How does a small protein grip a surface that is greasy in the middle and charged at the edge? On this carbon monoxide dehydrogenase from Acidobacteriota, the site combines helices rich in methionine and leucine, a hydrophobic loop with exposed backbone, and a rim of lysines and arginines. All structures and binding verdicts here are computed, not measured.

The target: MKIKGQQTLTTPREQVWEALLDPGVLARALPGCQALDPVGENHYKIRMKLALAAVQGLFEGKILLQDVQPPNNYKLHIEGAGKVGFVNGEGHFHLEKLSDVETVVHYEGDVRIGGMIASVGQRLMDMTSKMMIRKFFVSLKEILSEQ

The starting binder, 94 residues long: DIDLLLRKGGSAAVIFMGIDDSDFEDIDTDDLEYLLEYVKIFYDNIDRYFDENGRLVLKDADGNIYSFRSDKEKLEEKLEKMIENLEEELEERQ

Predicted complex (target, then binder):
Amino acid sequence: MKIKGQQTLTTPREQVWEALLDPGVLARALPGCQALDPVGENHYKIRMKLALAAVQGLFEGKILLQDVQPPNNYKLHIEGAGKVGFVNGEGHFHLEKLSDVETVVHYEGDVRIGGMIASVGQRLMDMTSKMMIRKFFVSLKEILSEQ
Amino acid sequence: DIDLLLRKGGSAAVIFMGIDDSDFEDIDTDDLEYLLEYVKIFYDNIDRYFDENGRLVLKDADGNIYSFRSDKEKLEEKLEKMIENLEEELEERQ
Repeated sequence: MKIKGQQTLTTPREQVWEALLDPGVLARALPGCQALDPVGENHYKIRMKLALAAVQGLFEGKILLQDVQPPNNYKLHIEGAGKVGFVNGEGHFHLEKLSDVETVVHYEGDVRIGGMIASVGQRLMDMTSKMMIRKFFVSLKEILSEQ
Repeated sequence: DIDLLLRKGGSAAVIFMGIDDSDFEDIDTDDLEYLLEYVKIFYDNIDRYFDENGRLVLKDADGNIYSFRSDKEKLEEKLEKMIENLEEELEERQ
């Protein structure tokens, strides 16, 4: 599954960068995140509870940040698994400064999904991932506006 | 083909969290219509996904069978809310 898009934030690039690297902020913004624990430099253990209509999907996983170049970009590797499926992939974030108060976050990734959650089909999975990404950025915008 | 949708749909009818409460702004109308059709088929045929012991039974694309304890009435309520939200969004776009 290929992911690509961008979001414009009314926040200086350095603030956006600090928020995207703050595990406390990420844990609040990631849909379904139950815990995001640092386990090393640029290395996190994540637990998520995904509400799959009829069942609770508990996922545990790892996130590794690579090629971190403040305040511009980083890459990430993700893996996660639970009873109803697994996910494995890579991502890249790039922060573009539009002005002293506006930032565009460019994101792209390649994610492999298996098990029962892959059975929803490519079209529904694409819609769901877009909605989850938008929820993340809505929450991130709200958190940034509190600061 | 309803039968094909129900077989793969049974495994694929599980909707990721957040769709029922989601802002549909960035999703085009054709995709919302596709989602609505899919959710309605699952809702209208929900009894087919529950076995004689009241367990939710789903299949994945490889034919693996997953059985879950599930509250059918709560699932029906989630699907009804989803349908309502999708229909309202689609009406607003007309």

Each candidate makes a few swaps in the parent, the best binder so far.

## Positions 15 and 61

Do Ile15→Val and Ala61→Val enhance affinity, reduce it or leave it alone? The prediction is neutral, and the parent stays. Ile15, in the first helix, only grazes target Leu52, and valine finds no lasting partner. In a loop, position 61 trades a backbone hydrogen bond to target Ser119 for packing against it.

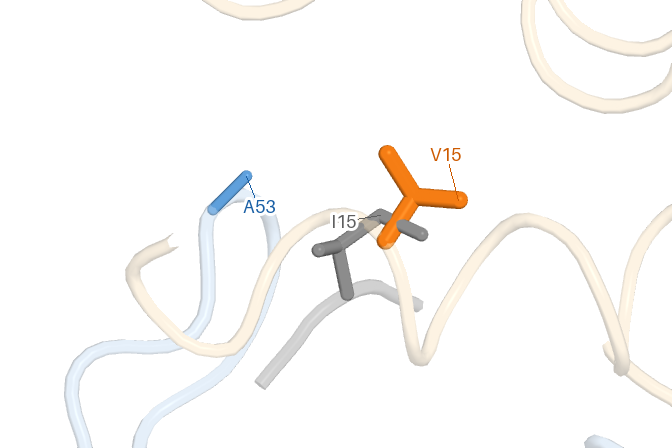
Ile15→Val near target Ala53, with the old side chain gray, the new one orange and the target blue. Throughout, dashed lines are the polar contacts of just the one model drawn; a bond that most other predictions lack is treated as absent in the text.

## Positions 12, 19 and 68

Do Ala12→Arg, Ile19→Arg and Phe68→Asn make a weaker binder? Yes, far weaker by prediction, with no reliable placement on the target. In the parent, Ala12 brushes target Val120 and Leu124, Ile19 rests on Thr128 and Met131, and Phe68 covers Val55, Lys83, Val84 and Met116. Charged or polar groups probably suit these mostly oily patches poorly.

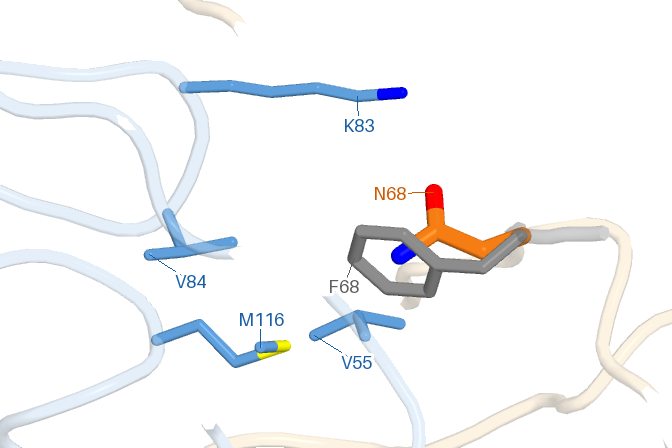
Phe68→Asn, laid onto the parent's pose, beside target Val55, Lys83, Val84 and Met116.

## Positions 18 and 78

With Gly18→Val and Lys78→Glu, is binding tighter or looser? Tighter, in the model, and this becomes the parent. Gly18 hardly reaches target Lys135, whereas valine supplies a side chain that meets Met132. In the third helix, Glu78 keeps lysine's contact with target Ala53, adds Leu52 and hydrogen-bonds to Ala53's backbone. The whole binder also shifts, so neither swap can claim the gain alone.

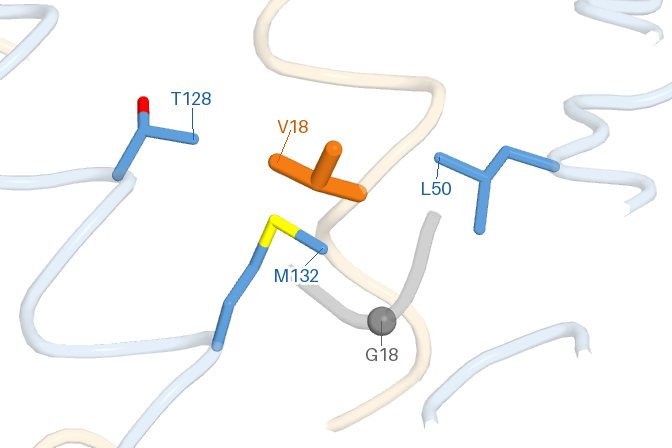
Gly18→Val, with the old binder laid onto the new pose, near target Leu50, Thr128 and Met132.

## Positions 34 and 70

How should we classify Tyr34→Phe with Ser70→Val? As affinity-reducing, by prediction. In the second helix, either ring lies against target Arg123 and Leu124. Valine presses on target Ala54 and Val55, which the loop serine only skims. The binder moves and three first-helix contacts go, so the bulkier valine may disturb the seating.

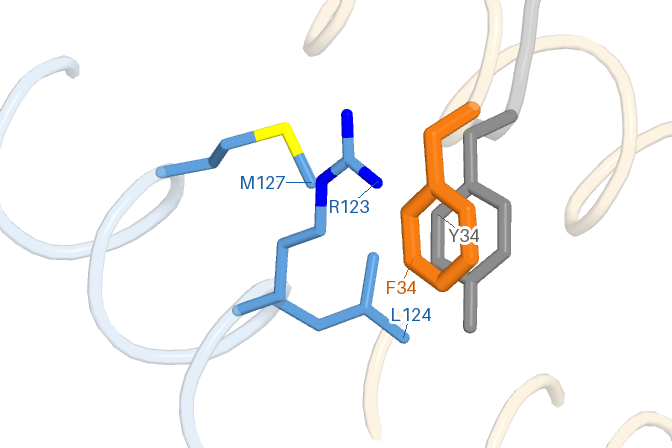
Tyr34→Phe beside target Arg123, Leu124 and Met127.

## Positions 16, 34 and 67

Is the binder weaker with Phe16→Leu, Tyr34→Phe and Ser67→Lys? No, it is predicted to be stronger, and all three carry forward. Leu16 still touches target Leu52, Phe34 keeps Arg123 and Leu124, and Lys67 retains a backbone hydrogen bond to Lys83. These unchanged contacts don't explain the gain, although a possible repulsion between binder Arg55 and target Lys83 disappears. Phe34's presence here casts suspicion on Val70 in the previous candidate.

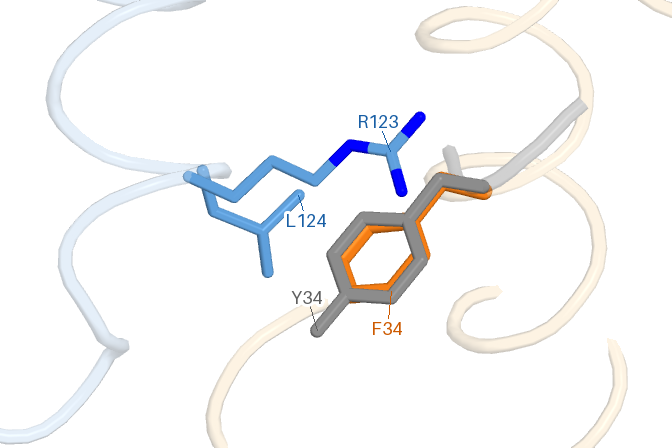
Tyr34→Phe against target Arg123 and Leu124.

## Positions 58, 68 and 70

Do Leu58→Phe, Phe68→Trp and Ser70→Tyr tighten or loosen the grip? The modelled grip is much looser. On the binder's strands, Phe58 keeps target Met116, while Trp68 trades Lys83 for Met116. Tyr70 lies on target Ala53 and Ala54 but loses serine's hydrogen bond to the Ala54 backbone. Binder Arg69 also loses its backbone pairing with target Gln56, suggesting that the larger rings push the two loops out of register.

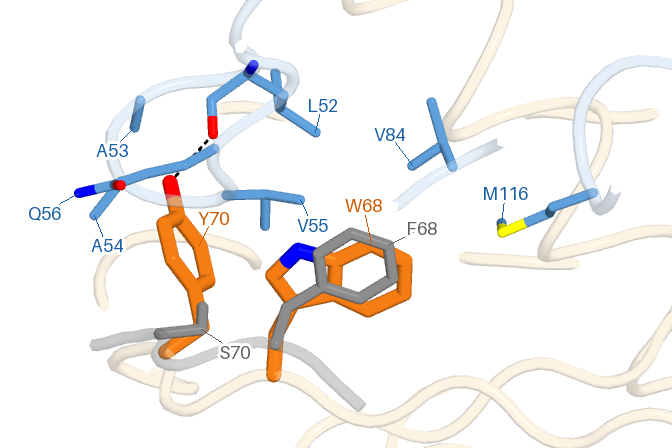
Phe68→Trp and Ser70→Tyr beside target Leu52 through Gln56, Val84 and Met116.

## Positions 27 and 35

Which way do Ile27→Pro and Leu35→Met move affinity? Sharply down, in a prediction that yields no trustworthy complex. The parent's Ile27 sits on target Met127 and Met131, and its Leu35 on Leu124 and Met127. Proline may distort the loop, or flexible methionine may fill the space less well.

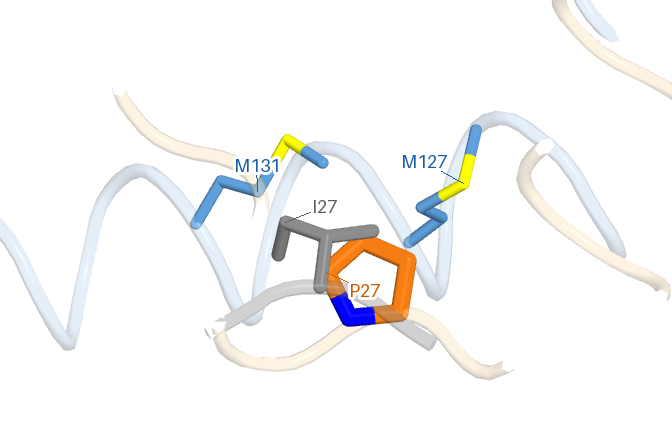
Ile27→Pro near target Met127 and Met131.

## Positions 26 and 62

Would Asp26→Tyr and Asp62→Lys weaken binding? Predicted binding is stronger, in fact, making this the new parent. Asp26 touches and salt-bridges target Arg134. Tyrosine spreads across Met131, Arg134, Lys135 and Val138, with a backbone hydrogen bond to Arg134. Long basic side chains have hydrocarbon stems on which a ring can rest. Position 62 makes no stable contact either way, so tyrosine is the likelier contributor, though it is never tested alone.

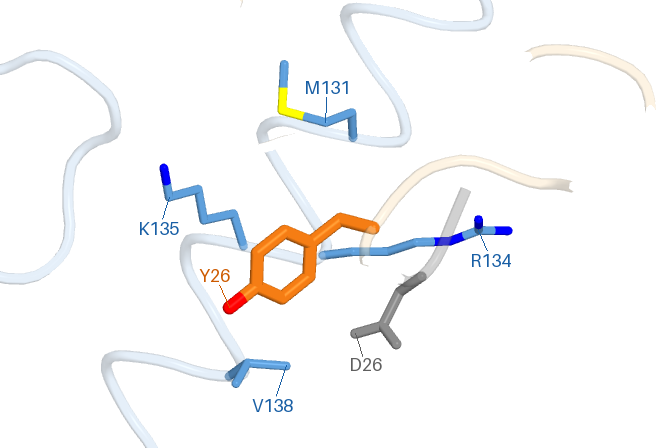
Asp26→Tyr, with the old binder laid onto the new pose, beside target Met131, Arg134, Lys135 and Val138.

## Positions 7, 17 and 70

Does a candidate with Arg7→Lys, Met17→Ala and Ser70→Val hold more tightly or more loosely? Far more loosely, as computed. Position 7 stays off the interface. Met17 reaches target Leu50, Val55 and Val84, and short alanine keeps only Leu50 of these. Val70 exchanges serine's hydrogen bond for packing, and its neighbours Arg69 and Asp71 lose their backbone bonds to target Gln56 and Ala54. Either loss could matter.

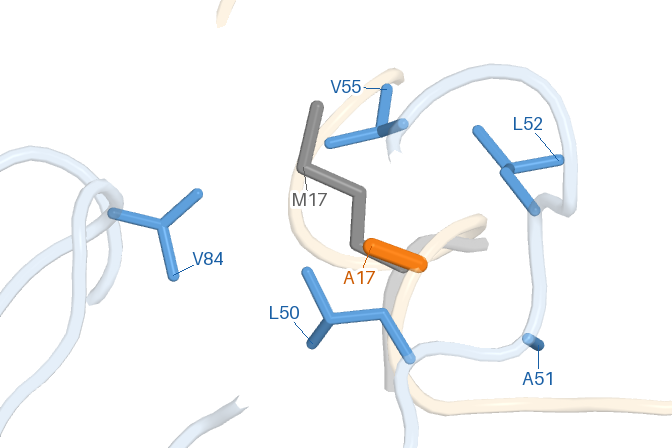
Met17→Ala among target Leu50, Ala51, Leu52, Val55 and Val84.

## Positions 8 and 10

Are Lys8→His and Gly10→Ile enhancing, reducing or neutral? They reduce predicted affinity. Position 8 has no regular partner before or after. Isoleucine adds contacts with target Met116 and Ser119 where glycine has none, but binder Ser11 leaves target Val120 and Arg69 leaves Gln56. The added bulk may prop the interface open.

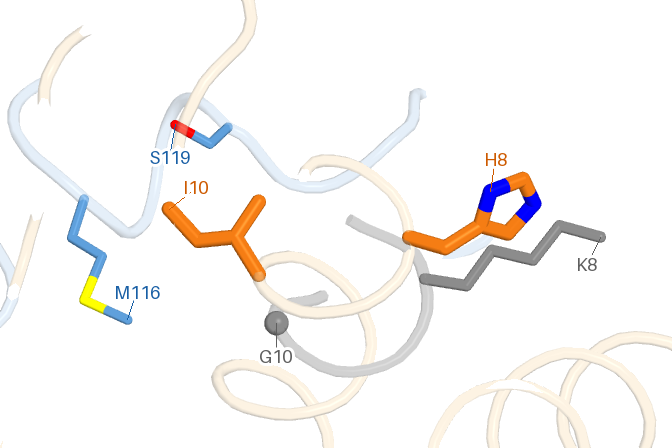
Gly10→Ile and Lys8→His, with target Met116 and Ser119.

## Positions 17 and 26

Do Met17→Gln and Tyr26→Ile give a weaker binder? Yes, the model makes it much weaker. Glutamine brings a polar amide among the target's hydrocarbons, gaining Leu52 but losing Val84 and the backbone bond to Ala51. Isoleucine keeps only Arg134 of tyrosine's four target partners. Binder Asp28 also loses its salt bridges to target Lys130 and Arg134.

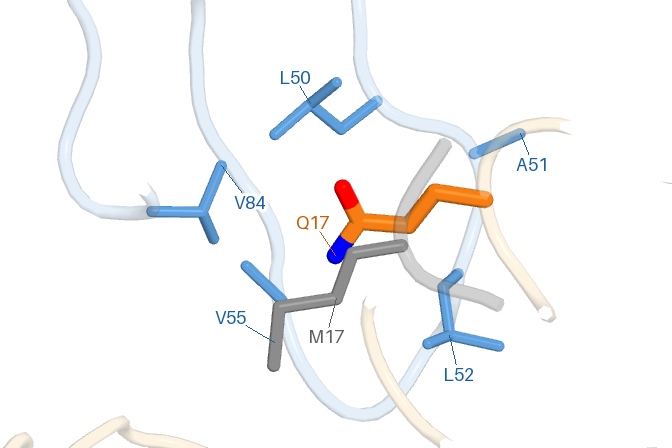
Met17→Gln beside target Leu50, Ala51, Leu52, Val55 and Val84.

## Positions 17 and 31

Tighter or looser with Met17→Phe and Asp31→Gln? Much looser, according to the prediction. Phenylalanine keeps methionine's packing partners and adds target Leu52, yet loses the backbone bond to Ala51, as a rigid ring might in a space fitted to a flexible chain. Gln31 still touches target Met127 but, being uncharged, cannot replace aspartate's salt bridges to Arg123 and Lys130.

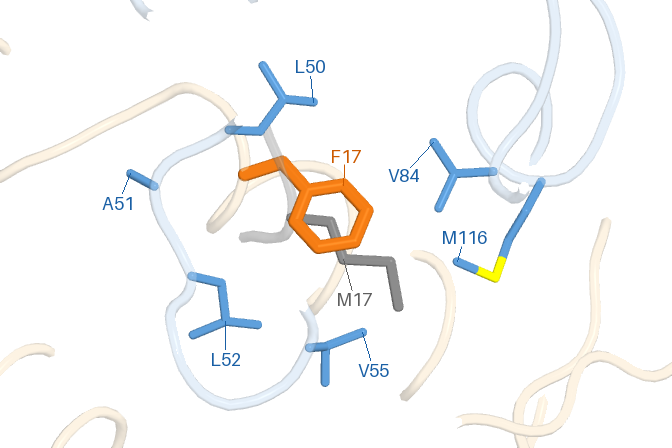
Met17→Phe among target Leu50, Ala51, Leu52, Val55, Val84 and Met116.

## Positions 15 and 70

What category fits Ile15→Gln with Ser70→Met? Strongly affinity-reducing, as modelled. Ile15 now lies on target Val120 and Leu124. Glutamine keeps both and hydrogen-bonds to Thr128, but burying its amide may cost more than that bond repays. Met70 touches target Ala54 without serine's hydrogen bond.

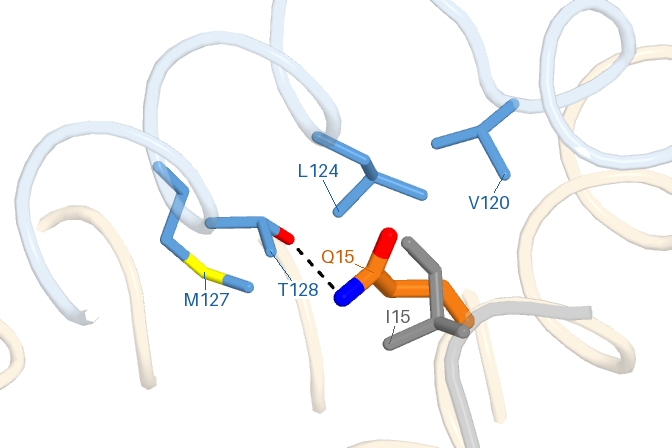
Ile15→Gln near target Val120, Leu124, Met127 and Thr128.

## Positions 11 and 13

Is binding weaker after Ser11→Asn and Ala13→Ser? Yes, it is expected to be far weaker. Position 11 moves from target Val120 to Ser119. Ser13 presses on target Leu52, which alanine only brushes, while binder Leu16 loses that partner. This face of the first helix may have little room for larger polar groups.

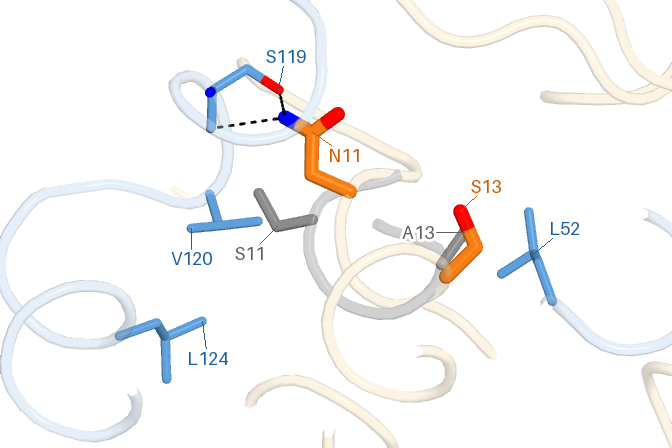
Ser11→Asn and Ala13→Ser near target Leu52, Ser119, Val120 and Leu124.

## Positions 23 and 34

Do Asp23→Trp and Phe34→Gly bind more tightly or more loosely than the parent? Neither: predicted binding is about equal, so the parent stays. Tryptophan gives up a salt bridge to target Lys135 but covers a wider patch, including Ala29, Leu30, Pro31 and Met132. Glycine all but abandons target Arg123 and Leu124. A gain and a loss may be cancelling.

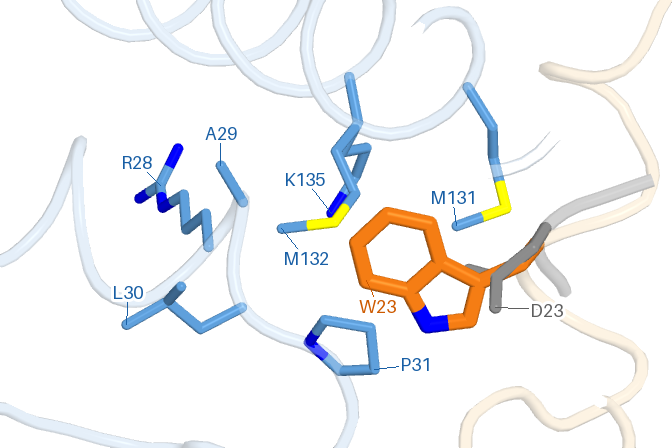
Asp23→Trp against target Arg28 through Pro31, Met131, Met132 and Lys135.

## Positions 23, 60 and 74

Do Asp23→Asn, Asp60→Ser and Lys74→Arg raise affinity, lower it or leave it unchanged? Predicted affinity falls steeply, and no dependable binding arrangement emerges. In the parent, Asp23 touches target Met131 and pairs with Lys135, Asp60 skims Met116 and Ser119, and Lys74 rests on Ala54. Removing two negative charges beside a basic site might hurt, but these modest contacts don't fully explain the failure.

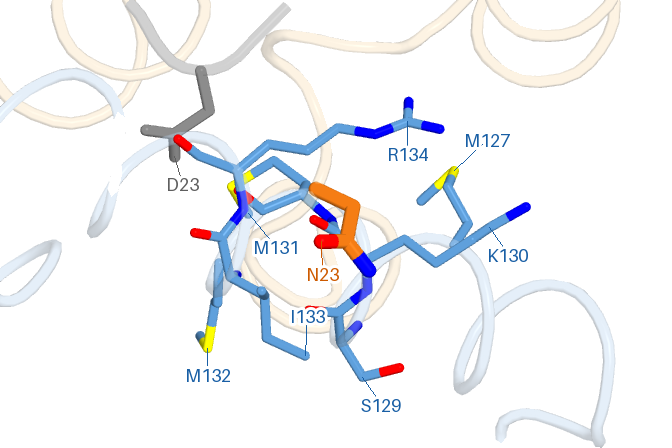
Asp23→Asn, laid onto the parent's pose, near target Met127 and Ser129 through Arg134.

## What this target wants

The best design is the candidate that introduces Tyr26. It carries Phe16→Leu, Gly18→Val, Asp26→Tyr, Tyr34→Phe, Asp62→Lys, Ser67→Lys and Lys78→Glu, and is predicted to bind far better than the start, with a confidently modelled interface.

Its sequence: DIDLLLRKGGSAAVILMVIDDSDFEYIDTDDLEFLLEYVKIFYDNIDRYFDENGRLVLKDAKGNIYKFRSDKEKLEEELEKMIENLEEELEERQ

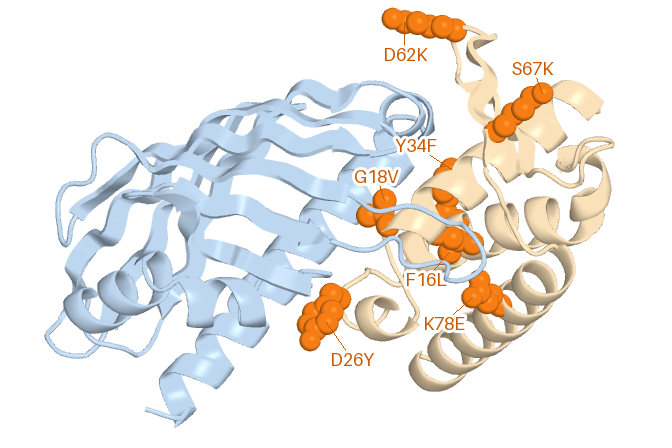
The final complex, with the target pale blue, the binder pale orange and side chains that differ from the start as orange spheres.

Because the swaps come in groups, each preference is an inference. The predictions favor a hydrophobic centre, with binder Ile15, Ile19, Ile27 and Leu35 along the target's helical surface from Val120 to Met131. They favor flexible Met17 and aromatic Phe68 against target Val55 and Val84. At the basic rim, they favor a broad ring at binder position 26 and acids at 28 and 31, while 23 accepts aspartate or, alongside Gly34, tryptophan.

Along the target loop from Ala51 to Gln56, the models favor hydrogen bonds to the backbone, made by binder Met17, Arg69, Ser70, Asp71 and Glu78. Every candidate that enlarges Ser70 fares worse. The predictions also argue against polar groups in the oily centre, extra bulk at binder positions 10, 11 and 13, and new contacts bought at the cost of those backbone bonds.